User: The target is chorismate mutase from Bacillota: MITVGIRGAITVEKNTKECIFASTKELVSEIMKQNNLKEQDIASIIFTATPDLDAAFPAAAVREMGLNEAALLDAVEMNVKSSMPRVIRVLMHVNVKEGFKPKHIYLKEAVKLRSDMFCKK

The starting antibody Fv, numbered sequentially along each chain: VH: EVQLVQSGAEVKKPGESLKISCKGSGYDFTAYYIGWVRQMPGKGLEWMGIIFTSSGSTRYSPSFQGQVTISADKSISTAYLQWSSLKASDTAMYYCARNLGFGSDGDELIWGQGTMVTVSS VL: DIQMTQSPSTLSASVGDRVTITCRASQSIKNYLAWYQQRPGKAPKLLIYKASTLQSGVPSRFSGSGSGTEFTLTISSLQPDDFATYYCQHELVVNNPITFGQGTKVEIK

This is the structural model for those sequences.
């Protein structure tokens, strides 16, 4: 068994609890589906939201989905000039078999953040 | 007023195509998922799948994967359920529902009135 | 997939009776369970969510209990409006498709 990080991001239509929750649930469920994860595999999830998303905590959405065992943390994304607005990011740490190849998940406008290196693109 | 209004009853023959609709009004359509539920005559409820209305991403029950297509047009706040080739066994009542199943607050759950689909020679 | 099994399939009761309906999940769903009431020709109506939380507007004679794999819907004193079919549904969608129990029809004795 080894620990692997899985990344993801999604844009949120509006700064409302409902939109933040819908986008968070979509992103987390897709990460779990594409990586064939069970709740027991997940050690922790770190959420970041851009400062323009302050109507709700993404972690609360994940608890509604039934993920209660993993350690969850919400944070604000660094307020970098010209960064993409209304973005929720995920860093998920999982315990999986050796040879596991993570599938990183970028949805909606966040597909533009999938580049290999932050400094190149 | 918040509501889901479904298209009218349909009478079809085997082999014909069909697309039924579910229009949301009185709320932000992109902030909620739309699920579809089948109820065959005299039978129980069957979850068919959901659509994340802002992105268009879908998730199907294994029993319905490849059998139907769920879609949405967020510009007119409408979700769709469609068949390319109907079978007599598709005869059923079809409901759409807002936020069915993701552990949501019960006040966020809204059902459409149902669309009866009859498929017979 | 998580299978939801209800018992009994049909229940005959009189007004004023205490009615108990059981729902069993094939694996733990924690407290992520909802109960619905459906009258003929109508969409389902949510009664209980998160196993024991009463939906607003639902009479207090309805209650839910249980966690893990065993759940119970109780009607403390059956009323004429309560003759209907009841469904349980799991809400644990993380790894699993949503499934309903097969239903319990409550009929007048």
């Amino acid at each position: 068994m080894i620990t692997v990080g899985i990344r993801g991001a999604i844009t949120v239509e509006k700064n409302t609890k409902e939109c933040i929750f819908a986008s968070t649930k979509e992103l987390v469920s897709e990460i779990m589906k594409q990586n064939n994860l069970k709740e027991q595999d997940i050690a922790s999830i770190i959420f970041t939201a851009t400062p323009d998303l302050d109507a709700a905590f993404p972690a609360a959405a994940v608890r509604e989905m039934g993920l209660n065992e993993a350690a969850l943390l919400d944070a604000v994304e660094m307020n970098v000039k010209s960064s993409m607005p209304r973005v929720i990011r995920v860093l998920m740490h999982v315990n999986v078999k050796e040879g596991f190849k993570p599938k990183h998940i970028y949805l909606k406008e966040a597909v533009k953040l999938r580049s290999d290196m932050f400094c190149k693109k | 007023e918040v509501q889901l209004v479904q298209s009218g009853a349909e009478v079809k023959k085997p082999g014909e195509s069909l697309k039924i609709s579910c229009k949301g009004s009185g709320y932000d359509f992109t902030a909620y998922y739309i699920g579809w539920v089948r109820q065959m005559p005299g039978k129980g409820l069957e979850w068919m799948g959901i659509i994340f209305t802002s992105s268009g991403s879908t998730r199907y029950s294994p029993s319905f994967q490849g059998q139907v297509t769920i879609s949405a047009d967020k510009s007119i706040s409408t979700a769709y359920l469609q068949w390319s080739s109907l079978k007599a066994s598709d005869t059923a009542m079809y409901y759409c529902a807002r936020n069915l199943g993701f552990g949501s607050d019960g006040d966020e759950l809204i059902w459409g009135q149902g669309t009866m689909v009859t498929v017979s020679s | 997939d998580i299978q939801m099994t209800q018992s009994p399939s049909t229940l005959s009761a009189s007004v004023g009776d205490r009615v108990t309906i059981t729902c069993r999940a094939s694996q733990s769903i924690k407290n992520y369970l909802a109960w619905y009431q459906q009258r003929p020709g109508k969409a389902p109506k949510l009664l209980i969510y998160k196993a024991s939380t009463l939906q607003s507007g639902v009479p207090s004679r309805f209650s839910g209990s249980g966690s893990g794999t065993e759940f119970t819907l109780t009607i403390s004193s059956l009323q004429p409006d309560d003759f209907a079919t009841y469904y349980c549904q799991h809400e644990l969608v993380v790894n699993n498709p949503i499934t309903f129990g097969q239903g319990t029809k409550v009929e007048i004795k």

All structures and effects here are computed predictions, with no lab measurement behind them.

Round 1 is heavy-chain A31V, at an alanine resting against target E18. Does the variant gain or lose affinity?

Reply: It is predicted to lose a great deal, and no reliable binding pose emerges. The spot probably lacks room for a branched side chain. The starting design remains the running best.

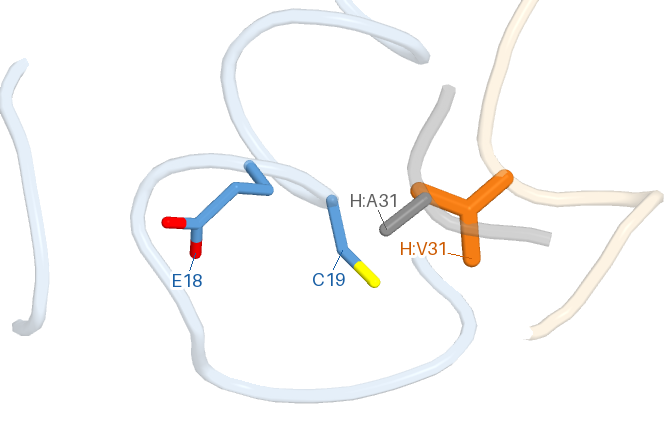
Heavy-chain A31V near target E18 and C19, with the old side chain gray, the new one orange and target residues blue. Here and below, any dashes link polar atoms that lie close in one sampled model; the text goes by what most predictions agree on, which may be fewer bonds.

User: Round 2 is heavy-chain F52I/S104D. The phenylalanine lies against target E26, and the serine grazes target K25 and E64. Weaker or stronger?

Reply: Much weaker in the prediction, with no dependable placement. Losing the ring or bringing an acid near target E64 could each be responsible.

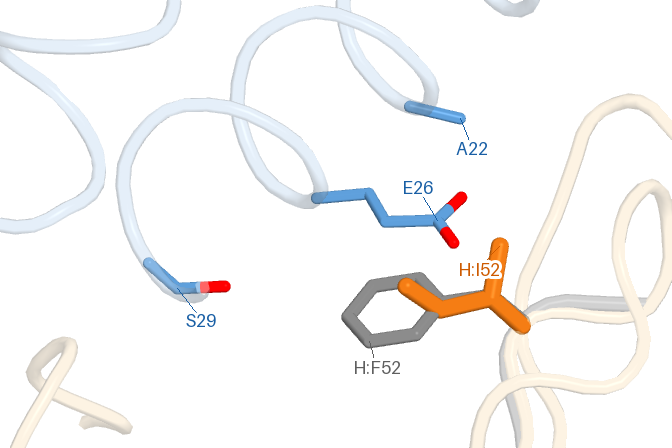
Heavy-chain F52I overlaid on the earlier pose, with target A22, E26 and S29.

User: Round 3 is heavy-chain A31Y/F102K. The alanine touches target E18, while the phenylalanine meets target K25 through packing and a backbone hydrogen bond. Is this deleterious to binding?

Reply: Yes, severely so as modelled, and the complex becomes uncertain. Tyrosine may crowd the site, as valine seems to, and lysine may repel target K25.

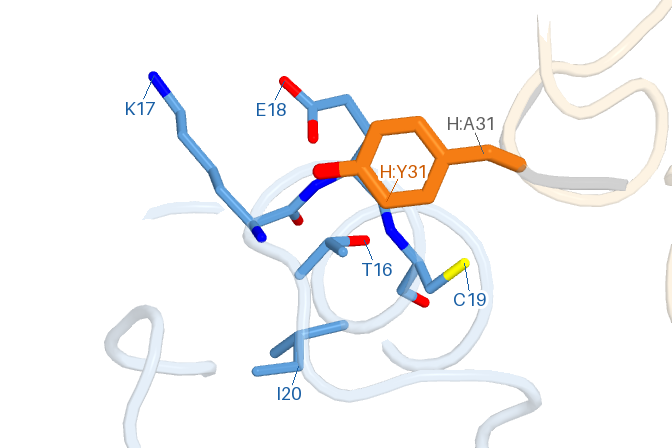
Heavy-chain A31Y overlaid on the earlier pose, with target T16 through I20.

User: Round 4, heavy-chain S54G, replaces a serine hydrogen-bonded to target K108. Does affinity rise or fall?

Reply: Predicted affinity falls sharply, leaving no trustworthy pose. Glycine removes the hydroxyl and can loosen the loop, so a small polar side chain probably matters here.

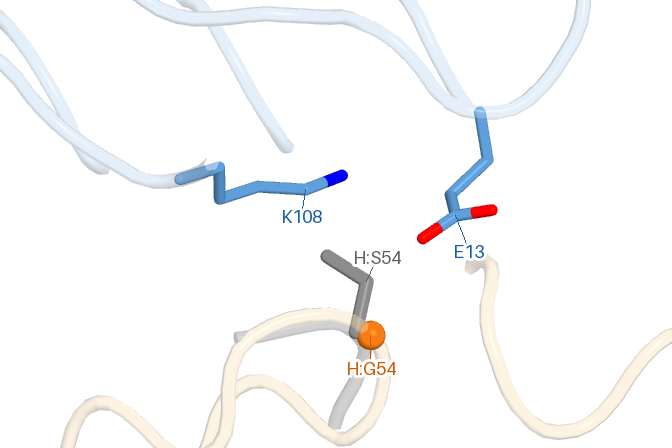
Heavy-chain S54G overlaid on the earlier pose, with target E13 and K108.

User: Round 5 is heavy-chain A31L/T58K. The alanine contacts target E18, and the threonine just reaches target K33. Weaker or stronger?

Reply: Far weaker by prediction, without a settled pose. Crowding at heavy-chain position 31 again fits, though placing lysine near target K33 may also hurt.

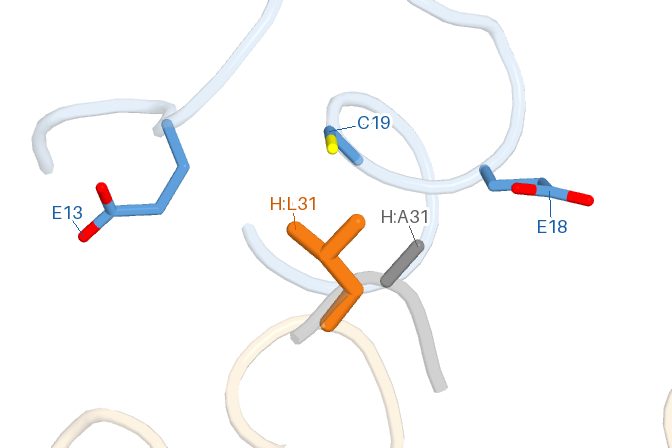
Heavy-chain A31L with target E13, E18 and C19.

User: Round 6 is heavy-chain R59L/G103N. The arginine brushes target S29 and K33, and the glycine brushes target E64. Is the pair deleterious?

Reply: Yes, the computed penalty is large, and the antibody has no clear placement. Such faint original contacts do not explain it.

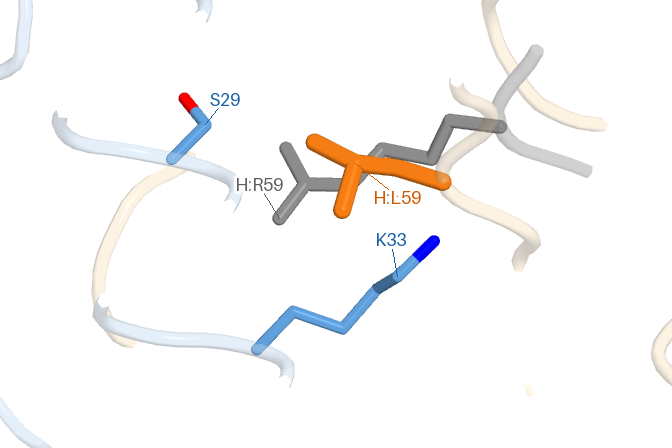
Heavy-chain R59L with target S29 and K33.

User: Round 7 is heavy-chain S55W. The serine hydrogen-bonds to target E26 and sits against target K108. Is affinity gained or lost?

Reply: Much of the predicted affinity is lost, along with any reliable pose. Tryptophan gives up the hydroxyl and is probably too large for the space between those residues.

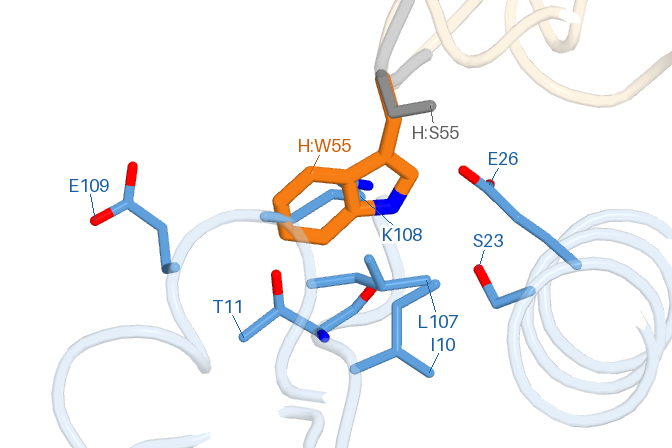
Heavy-chain S55W overlaid on the earlier pose, with target residues including E26, L107 and K108.

User: Round 8, still on the starting design, is heavy-chain Y33F. The tyrosine hydrogen-bonds to target K25. Weaker or stronger?

Reply: Stronger, the prediction says, making this the running best. The phenylalanine has no consistent target contact at this stage. Heavy-chain A31 now touches target C19, and heavy-chain E108 lies near target E64 instead of E18. Dropping the hydroxyl may let the interface settle differently, but the contacts offer no clear explanation.

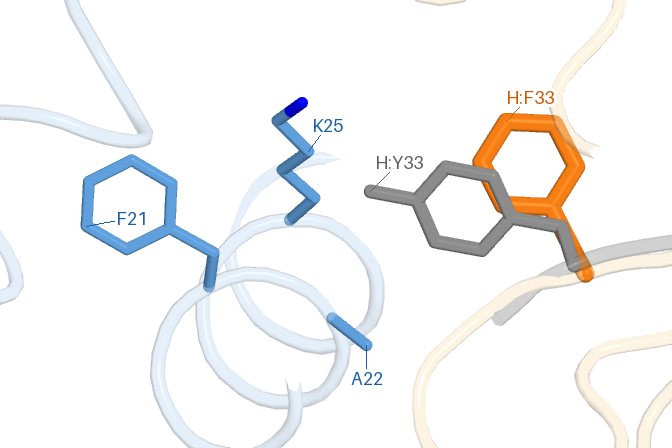
Heavy-chain Y33F with target F21, A22 and K25.

User: Round 9 adds light-chain V94L. The valine nestles against target M32, M65 and L67. Is the substitution deleterious?

Reply: No, it is predicted to be advantageous and is carried forward. Leucine keeps those contacts and also reaches target E39. Its longer nonpolar side chain probably fills this hydrophobic patch better.

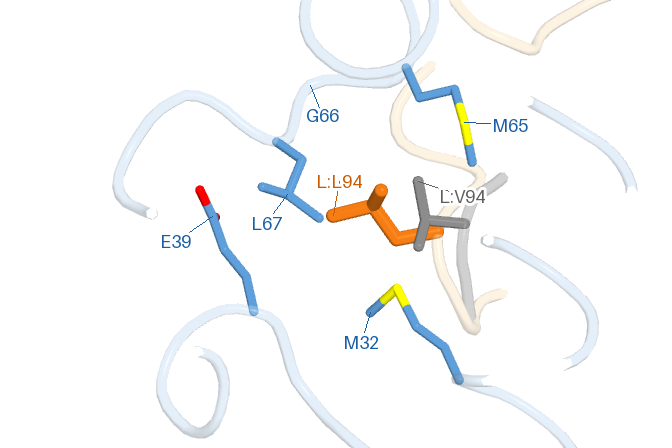
Light-chain V94L with target M32, E39, M65, G66 and L67.

User: Round 10 is heavy-chain S57N/E108Q. The serine hydrogen-bonds to target E26, and the glutamate lies near target E64. Does the variant gain or lose affinity?

Reply: It gains predicted affinity and becomes the running best. Asparagine keeps the bond to target E26, while glutamine only skims target E64. Heavy-chain T30 now contacts target E13, and light-chain Y32 loses its hydrogen bond to the backbone of target R63. Relief of repulsion between two acids is a plausible reason, although neither substitution is tested alone.

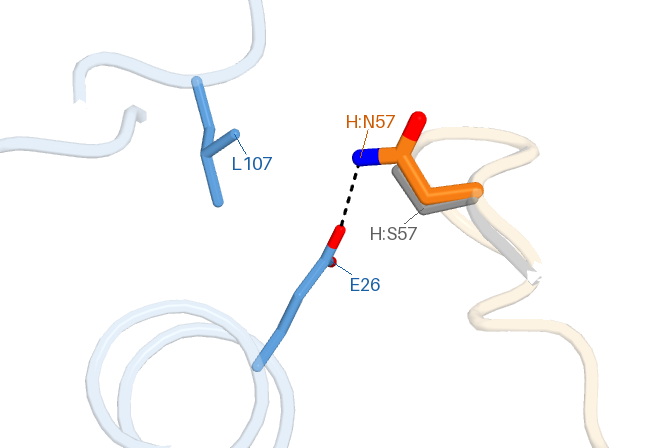
Heavy-chain S57N with target E26 and L107.

User: Round 11 is heavy-chain S54W/G103L. The serine now hydrogen-bonds to target E13 and K108, and the glycine grazes target E64. Weaker or stronger?

Reply: Much weaker as computed, so the running best stands. Tryptophan lies against target A22, S23 and E26, hydrogen-bonding to the last, while leucine finds no stable partner. Heavy-chain S104 gains contact with target E64, but heavy-chain Y32 leaves target E18, and heavy-chain F33 loses packing it has by now acquired against target A22 and K25. As with glycine, losing the serine's bonds may be costly, and the bulky ring may also displace neighbours.

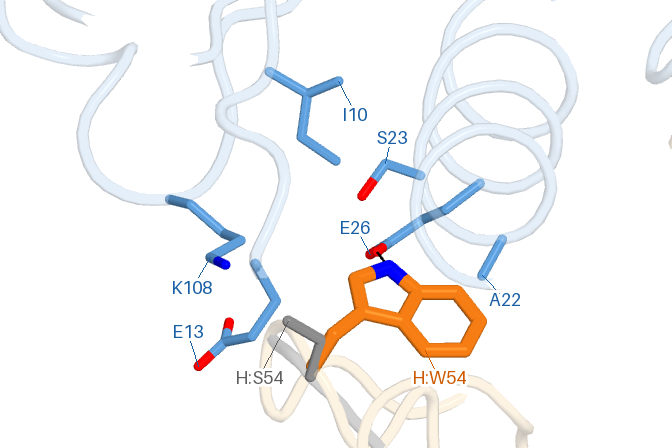
Heavy-chain S54W with target residues including E13, A22, S23, E26 and K108.

User: Round 12 is heavy-chain T30V/G103Y. The threonine rests on target E13, and the glycine lightly touches target E64. Is this deleterious?

Reply: No, it is advantageous in the prediction, and both substitutions join the running best. Valine stays against target E13, and tyrosine makes no lasting target contact. Next to it, heavy-chain S104 now packs against and hydrogen-bonds to target E64. Tyrosine may help indirectly by shaping the loop, but its effect cannot be separated from valine's.

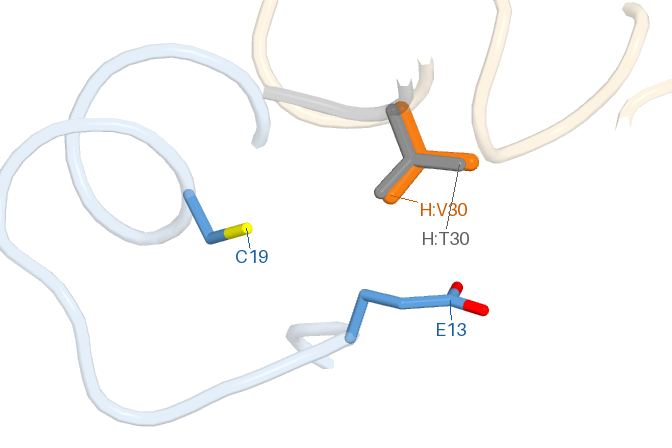
Heavy-chain T30V with target E13 and C19.

User: Round 13 is heavy-chain F52L/light-chain L92F. The phenylalanine contacts target E26, and the leucine now just brushes target M65. Does affinity go up or down?

Reply: Modelled affinity drops steeply, with no convincing pose, and the pair is discarded. Both variants lacking the ring at heavy-chain position 52 fare badly, suggesting its flat shape matters, though each carries a second substitution.

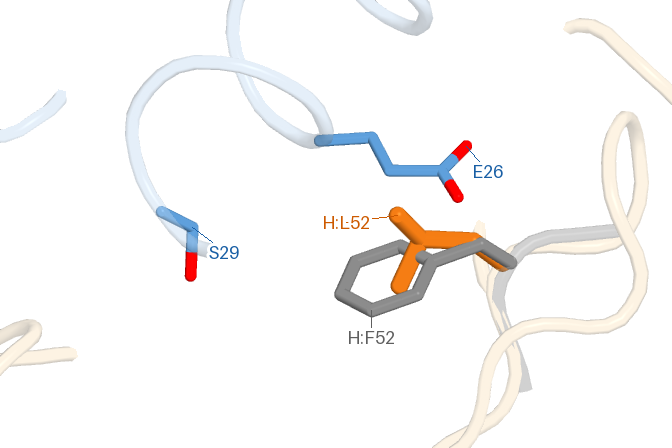
Heavy-chain F52L overlaid on the earlier pose, with target E26 and S29.

User: Round 14 is heavy-chain A31I/S55Y. The alanine meets target E18, while the serine hydrogen-bonds to target E26 and touches target K108. Weaker or stronger?

Reply: Far weaker binding is expected, and the pose is unresolved, so neither is kept. Enlarging either position alone also fares badly, so crowding is the likely cause.

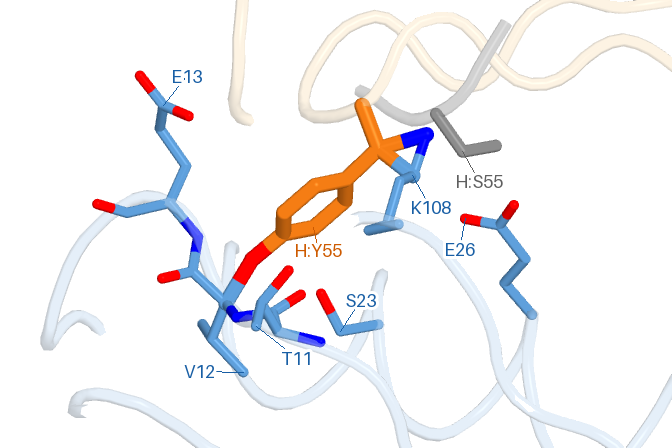
Heavy-chain S55Y with target residues including E13, S23, E26 and K108.

User: Round 15 is heavy-chain N57T/F102L. The asparagine hydrogen-bonds to target E26, and the phenylalanine has packing and a backbone hydrogen bond with target K25. Is the pair deleterious?

Reply: Yes, predicted binding is weaker, though less drastically than in the other losses. Threonine preserves the bond to target E26, but leucine scarcely reaches target K25, and light-chain K30 loses its hydrogen bond to the backbone of target G66. The loosened hold on target K25 is the likelier cause, consistent with round 3, but it is not isolated.

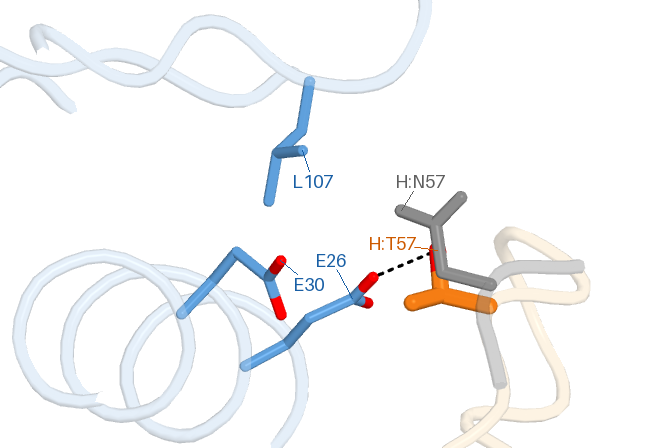
Heavy-chain N57T with target E26, E30 and L107.

User: Which design is best overall, and what does this target want?

Reply: The round 12 design, predicted to bind far better than the start and with a confident interface, carries heavy-chain T30V/Y33F/S57N/G103Y/E108Q and light-chain V94L: VH: EVQLVQSGAEVKKPGESLKISCKGSGYDFVAYFIGWVRQMPGKGLEWMGIIFTSSGNTRYSPSFQGQVTISADKSISTAYLQWSSLKASDTAMYYCARNLGFYSDGDQLIWGQGTMVTVSS VL: DIQMTQSPSTLSASVGDRVTITCRASQSIKNYLAWYQQRPGKAPKLLIYKASTLQSGVPSRFSGSGSGTEFTLTISSLQPDDFATYYCQHELVLNNPITFGQGTKVEIK

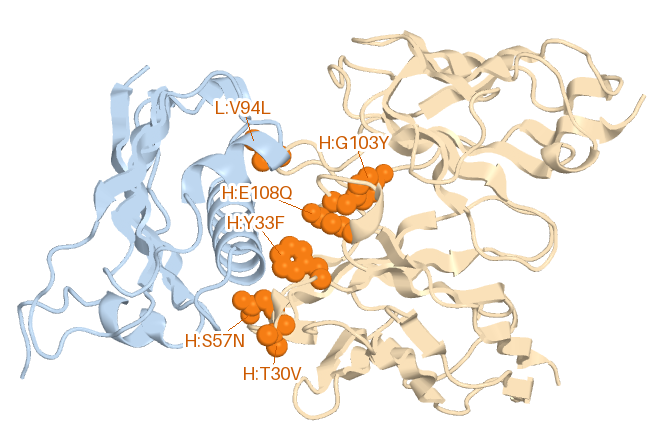
The final complex, with the target pale blue, the binder pale orange and side chains differing from the start as orange spheres.

The predictions favor small polar residues at heavy-chain S54, S55 and N57, which together hydrogen-bond to target E13, E26 and K108, and a small heavy-chain A31 against target E18. They favor phenylalanine at heavy-chain position 33 and, less certainly, 52 and 102, along the target helix bearing A22, K25 and E26. Light-chain L94 suits the hydrophobic patch of target M32, M65 and L67. Complementary charges complete the interface: heavy-chain D28, R59 and K74 pair with target K14, E30 and E13, and light-chain K30 with target E39.

The predictions argue against enlarging heavy-chain positions 31 or 55 and against replacing heavy-chain S54. On the weaker evidence of paired substitutions, they also discourage removing the rings at heavy-chain positions 52 and 102 or placing an acid near target E64.